The target is a DUF2796 domain-containing protein from an Alphaproteobacteria bacterium: MALVPAFFASSASAANHEHREHEAHAHGHGTLDIVVEGEMALIELRMPGVNVVGFEHAPKDDADHEAVQRALVPLQDGASVFVLTPKANCVIEQAAADISAVAHEDHHDDGQPGADEHGEPAADSGEEEHSELHATYQFRCGAPERLDRIETHLLEHLHDVEEIDVRVVTPTAQLATELHEGSTVVNLTR

The starting design is a 65-residue minibinder: MKRYPDTFVEPNPDGTYTVFGYDKDAEEPDFIRTVDTFEEAFEVRFELNPEDEIGRRFYEYLRSR

The site spans several target strands, where nonpolar Val35, Met40, Leu42 and Val169 lie among charged residues such as Asp33, Glu37, Glu44 and Arg167. It extends to the Pro171 loop and a histidine-rich stretch near His17. However plausible they look, all structures and binding effects here are only computed predictions.

## Candidate 1

Problem. How does the starting design respond to Ile54→Tyr, Arg57→Asn and Phe58→Met in its second helix?

Solution. Predicted affinity falls sharply, so the start remains the working design. All three original residues touch target Leu42, and Arg57 also hydrogen-bonds to target Thr136. The variant has no reliable pose, and no single edit can be blamed.

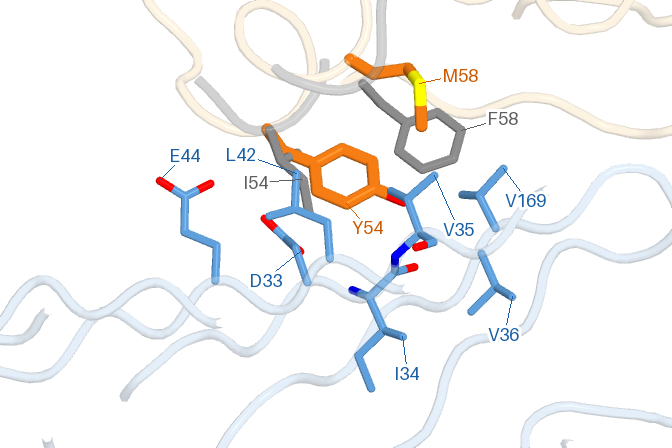
Ile54→Tyr and Phe58→Met laid onto the earlier pose near target Val35 and Leu42, with old side chains gray, new ones orange and target residues blue. Only one of the repeated predictions is pictured each time, with dashes for its possible hydrogen bonds; the text goes by what most predictions agree on, which may be fewer bonds.

## Candidate 2

Problem. What happens with Phe58→Met, Asp23→Glu in a loop and Asp30→Glu in the third strand?

Solution. Computed binding goes up greatly, and this becomes the working design. Neither glutamate holds a lasting contact. Met58 keeps the ring's contacts with target Val35, Glu37, Met40 and Leu42, losing Val36. The pose shifts, bringing binder Phe8 against target Arg167 and moving binder Ile54 from target Asp33 and Val35 to Thr136. Flexible methionine may fit better, though this candidate does not isolate it.

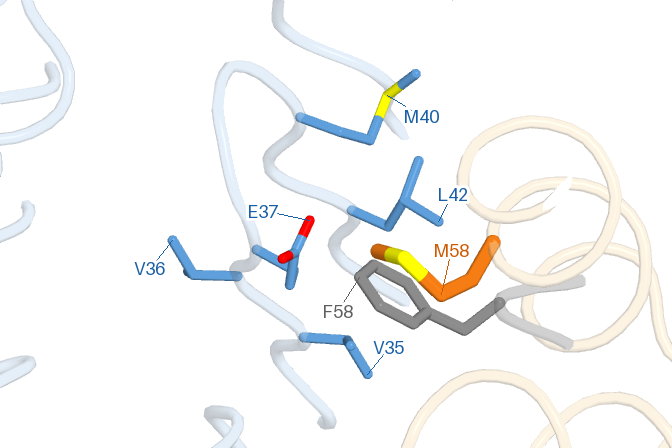
Phe58→Met beside target Val35, Glu37, Met40 and Leu42.

## Candidate 3

Problem. What does Val44→Leu do in the binder's first helix?

Solution. The edit is predicted to be beneficial and is carried forward. Neither side chain steadily touches the target, but the pose shifts and binder Ile54 trades target Thr136 for Val35. Leucine generally suits helices better than valine, so the benefit may come through the binder's own fold.

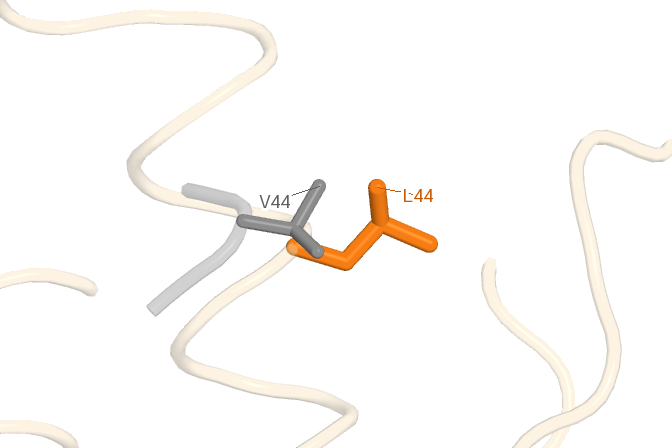
Val44→Leu, with no target residue near enough to draw.

## Candidate 4

Problem. How does Phe42→Ile, in the same helix, fare?

Solution. It scores far below the working design and is dropped. Phe42 rests on target Val35, whereas the isoleucine variant finds no dependable pose. A shorter, branched side chain probably cannot fill the ring's space.

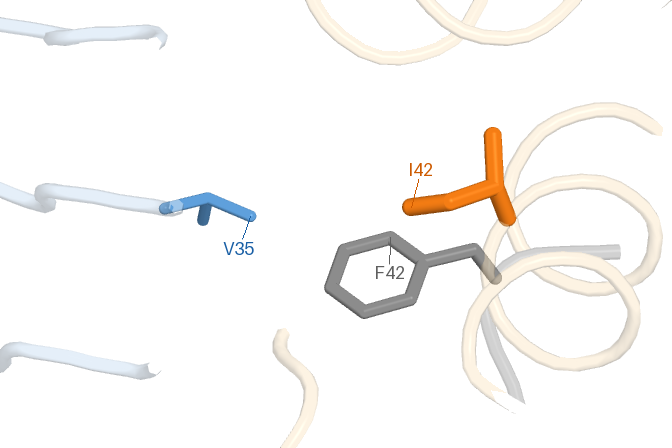
Phe42→Ile next to target Val35.

## Candidate 5

Problem. What follows from Pro11→Ile in the first strand, with Arg57→Lys and Tyr61→Phe in the second helix?

Solution. This candidate is predicted to bind much worse and is set aside. Position 11 leaves target Pro171 through Gln174 for Leu42, Thr136 and Gln138. Position 57 loses hydrogen bonds to target Gln94 and Thr136, while position 61 moves from target Glu39 and Met40 to the Arg167 and Val169 region. The binder is substantially repositioned, but which edit drives this is unclear.

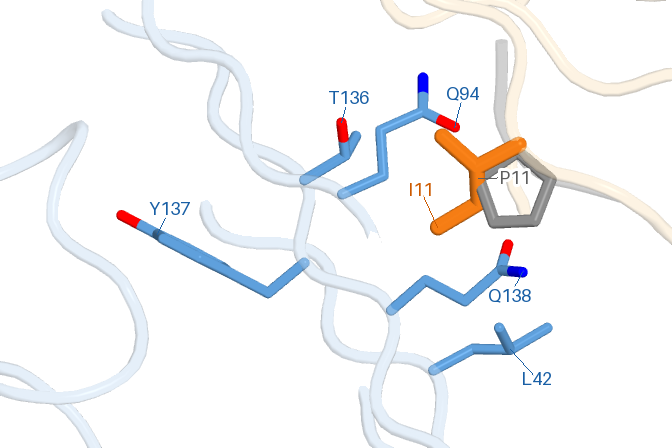
Pro11→Ile near target Leu42, Thr136 and Gln138, with the old binder laid onto the new pose.

## Candidate 6

Problem. What is the effect of Val9→Leu in the first strand?

Solution. Computed binding goes down, so valine stays. Both side chains lie against target Val169, leaving the loss unexplained by contacts. Valine's preference for strands may matter.

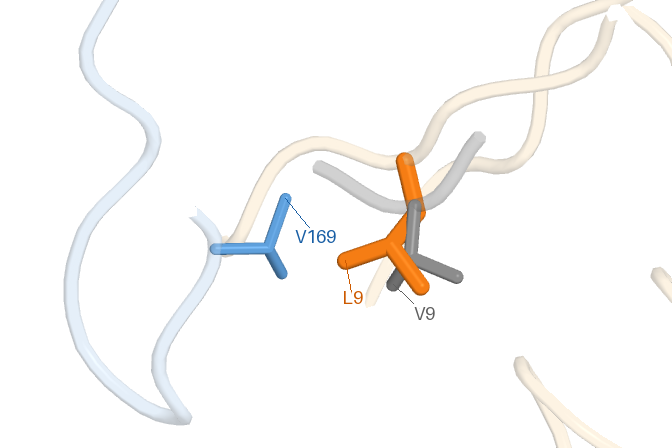
Val9→Leu beside target Val169.

## Candidate 7

Problem. How do Phe20→Leu in the second strand and Ala26→Ile and Glu27→Asp in the following loop perform?

Solution. Together they are predicted to be neutral and are not kept. None of the old residues has a stable contact. In a shifted pose, Leu20 meets target His17, Ile26 hydrogen-bonds through its backbone to target His22, and Asp27 engages target His19, Arg20 and His22. This stretch may be too mobile to reward contact, or the loss of binder Phe38's contact with target Val169 may offset the gains.

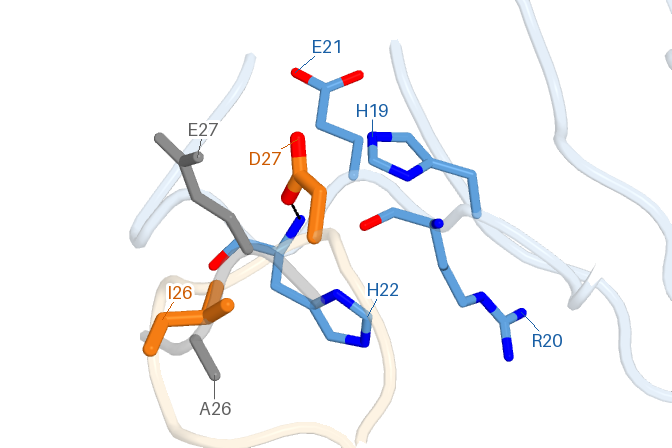
Ala26→Ile and Glu27→Asp near target His19, Arg20 and His22.

## Candidate 8

Problem. What does the charge reversal Arg57→Glu do?

Solution. Predicted affinity falls steeply, and arginine is retained. Arg57 lies across target Leu42 and hydrogen-bonds to Gln94 and Thr136; with glutamate, no convincing pose emerges. Arginine's reach and multiple hydrogen-bond donors probably matter, consistent with the asparagine and lysine candidates.

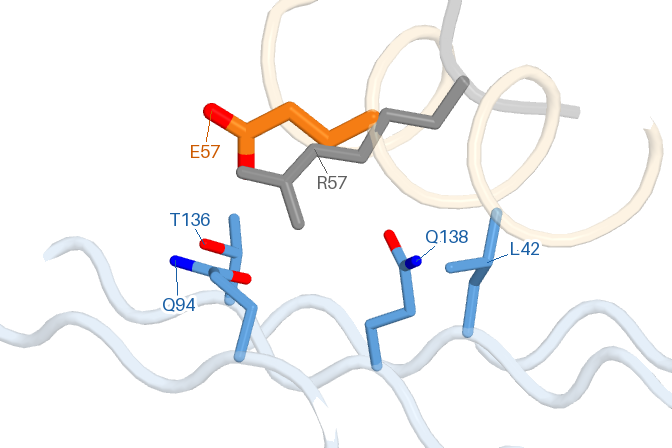
Arg57→Glu laid onto the earlier pose near target Leu42, Gln94 and Thr136.

## Candidate 9

Problem. What comes of Lys24→Glu in a loop, Glu30→Asp in the third strand and Ile54→Leu in the second helix?

Solution. Computed binding holds roughly level, and the working design stands. Positions 24 and 30 have no persistent contacts before or after. Leu54 keeps target Val35 and Glu44 while exchanging Leu42 for Asp33, suggesting that a similarly sized aliphatic residue is tolerated.

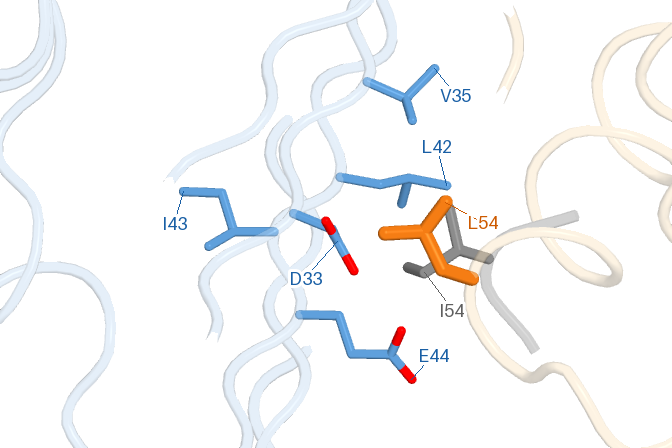
Ile54→Leu among target Asp33, Val35, Leu42 and Glu44.

## Candidate 10

Problem. What happens when Met58→Phe restores the original residue?

Solution. The edit is predicted to be strongly deleterious and is discarded. Both residues touch target Val35, Glu37, Met40 and Leu42, so the difference presumably lies in how a slender, flexible chain fits among them. This single edit supports methionine as a major source of candidate 2's gain.

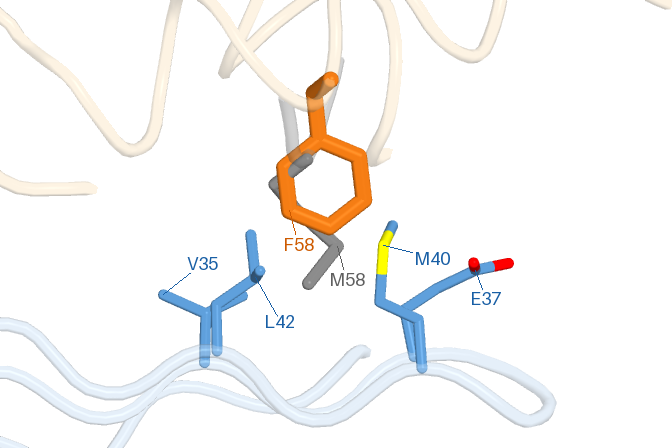
Met58→Phe against target Val35, Glu37, Met40 and Leu42.

## Candidate 11

Problem. How does Tyr61→Arg fare in the second helix?

Solution. It is predicted to bind far worse, so tyrosine remains. Tyr61 covers target Met40 and hydrogen-bonds to the backbone of target Glu39; the arginine variant cannot be placed reliably. The pairing of ring and hydroxyl seems more useful here than a positive charge.

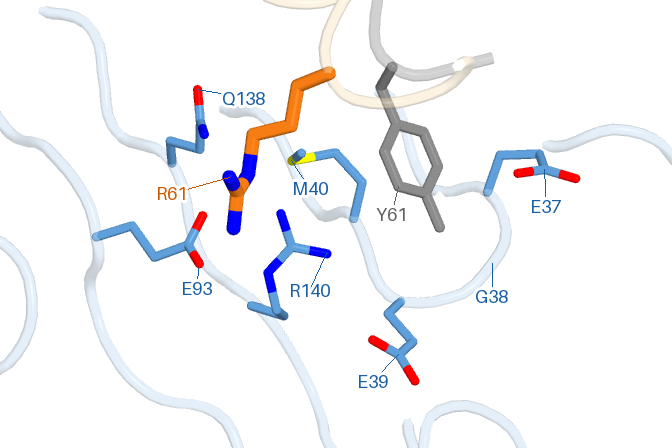
Tyr61→Arg laid onto the earlier pose near target Glu37, Glu39 and Met40.

## Candidate 12

Problem. What results from Glu27→Pro in a loop, Phe46→Lys in the first helix and Met58→Leu in the second?

Solution. Computed binding goes down heavily, and none is adopted. Of the old residues, only Met58 steadily touches the target, and the new pose is uncertain. Branched leucine may fit poorly by target Val35 and Leu42, but proline or the loss of Phe46 could equally disturb the fold.

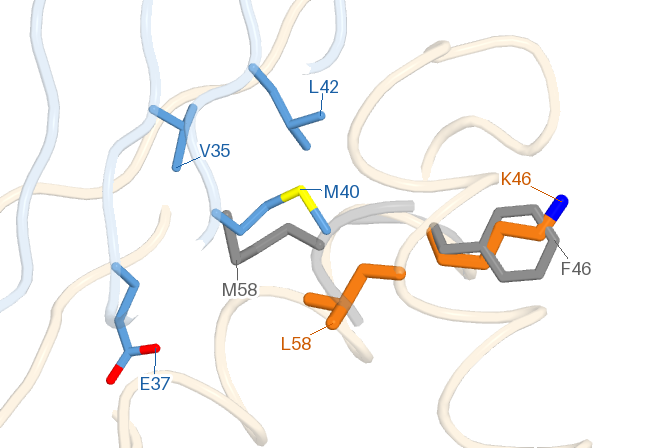
Met58→Leu and Phe46→Lys laid onto the earlier pose, with target Val35, Met40 and Leu42.

## Candidate 13

Problem. What does the loop edit Glu27→Ala do alone?

Solution. It scores about level with the working design, which is unchanged. Glu27 has no regular partner, and Ala27 only grazes target His22 in a shifted pose. This side chain appears to contribute little.

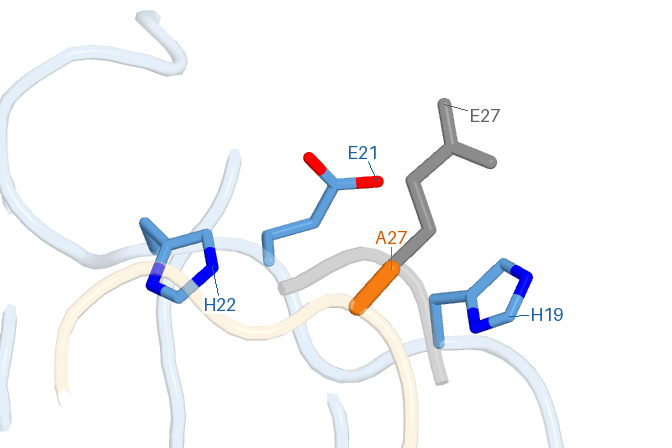
Glu27→Ala near target His19, Glu21 and His22.

## Candidate 14

Problem. How do Arg3→Thr near the N-terminus, Phe8→Tyr in the first strand and Met58→His combine?

Solution. Predicted affinity falls a long way, and the set is rejected. Arg3 has no lasting contact, Phe8 leans on target Arg167, and Met58 sits on a largely nonpolar patch. The variant lacks a trustworthy pose. A polar ring at 58 is a plausible cause, but it is not isolated.

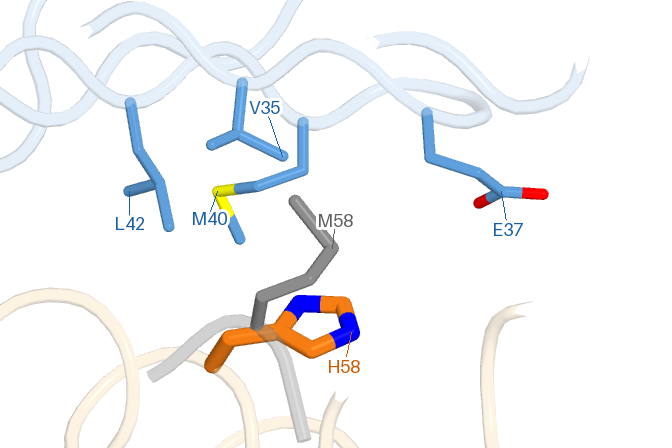
Met58→His laid onto the earlier pose beside target Val35, Met40 and Leu42.

## Candidate 15

Problem. What about Arg3→Leu and Arg65→Tyr, near opposite ends of the binder, together with Ile54→Leu?

Solution. The combination is predicted to be highly deleterious and is left behind. No clear pose is found. Leu54 is tolerated in candidate 9, so suspicion falls on the arginines: Arg65 forms a salt bridge with target Glu37 that tyrosine cannot, while Arg3 could matter indirectly.

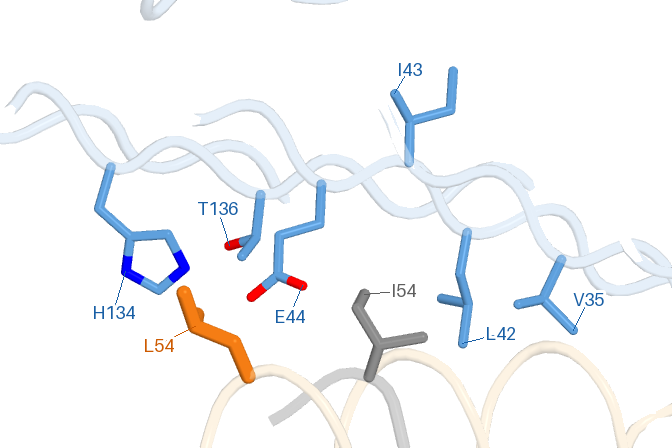
Ile54→Leu laid onto the earlier pose near target Val35, Leu42 and Glu44.

## Candidate 16

Problem. What does enlarging the first strand's ring with Phe8→Trp do?

Solution. The edit is predicted to be neutral and is not carried forward. Trp8 keeps target Arg167 and adds Asp33, Val35, Val168 and Val169. Binder Pro11 also gains target Val169 while binder Phe38 loses it, so the larger ring may mostly redistribute packing.

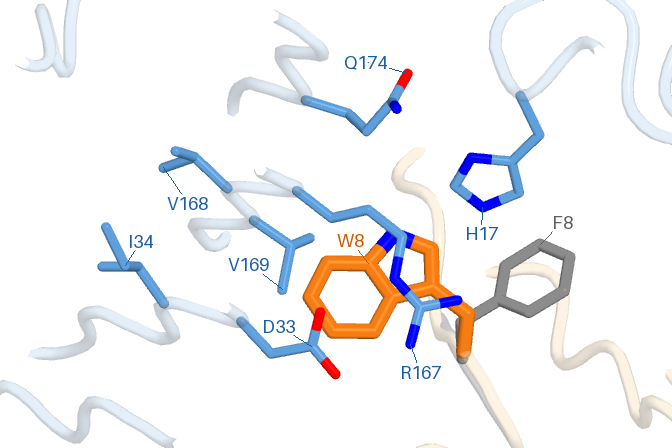
Phe8→Trp near target Asp33, Arg167 and Val169.

## What the target asks for

The best design is candidate 3, which carries Asp23→Glu, Asp30→Glu, Val44→Leu and Phe58→Met and is predicted to bind far better than the start: MKRYPDTFVEPNPDGTYTVFGYEKDAEEPEFIRTVDTFEEAFELRFELNPEDEIGRRMYEYLRSR

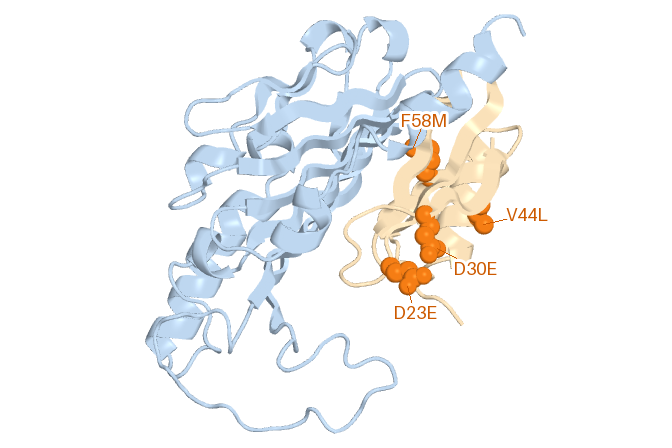
The final complex, with the target pale blue, the binder pale orange and side chains that differ from the start as orange spheres.

The predictions favor close-fitting nonpolar side chains over target Val35, Met40, Leu42 and Val169: on the binder, methionine at 58, phenylalanine at 42, valine at 9, and isoleucine or leucine at 54. Binder position 8 accepts phenylalanine or tryptophan, and leucine at 44 seems to help indirectly.

Around this core, they favor binder Arg57 reaching target Gln94 and Thr136, and binder Tyr61 meeting target Met40 and the Glu39 backbone. The modelled interface also keeps binder Pro11, Tyr17 and Phe38 on target Pro171, with salt bridges from binder Asp6 to target Arg167 and binder Arg65 to target Glu37, although none of these is tested alone.

The predictions argue against phenylalanine at binder position 58, isoleucine at 42, leucine at 9, glutamate at 57 and arginine at 61. Extra contacts with the target's histidine-rich stretch bring no computed gain, so fit on the strands appears to matter most.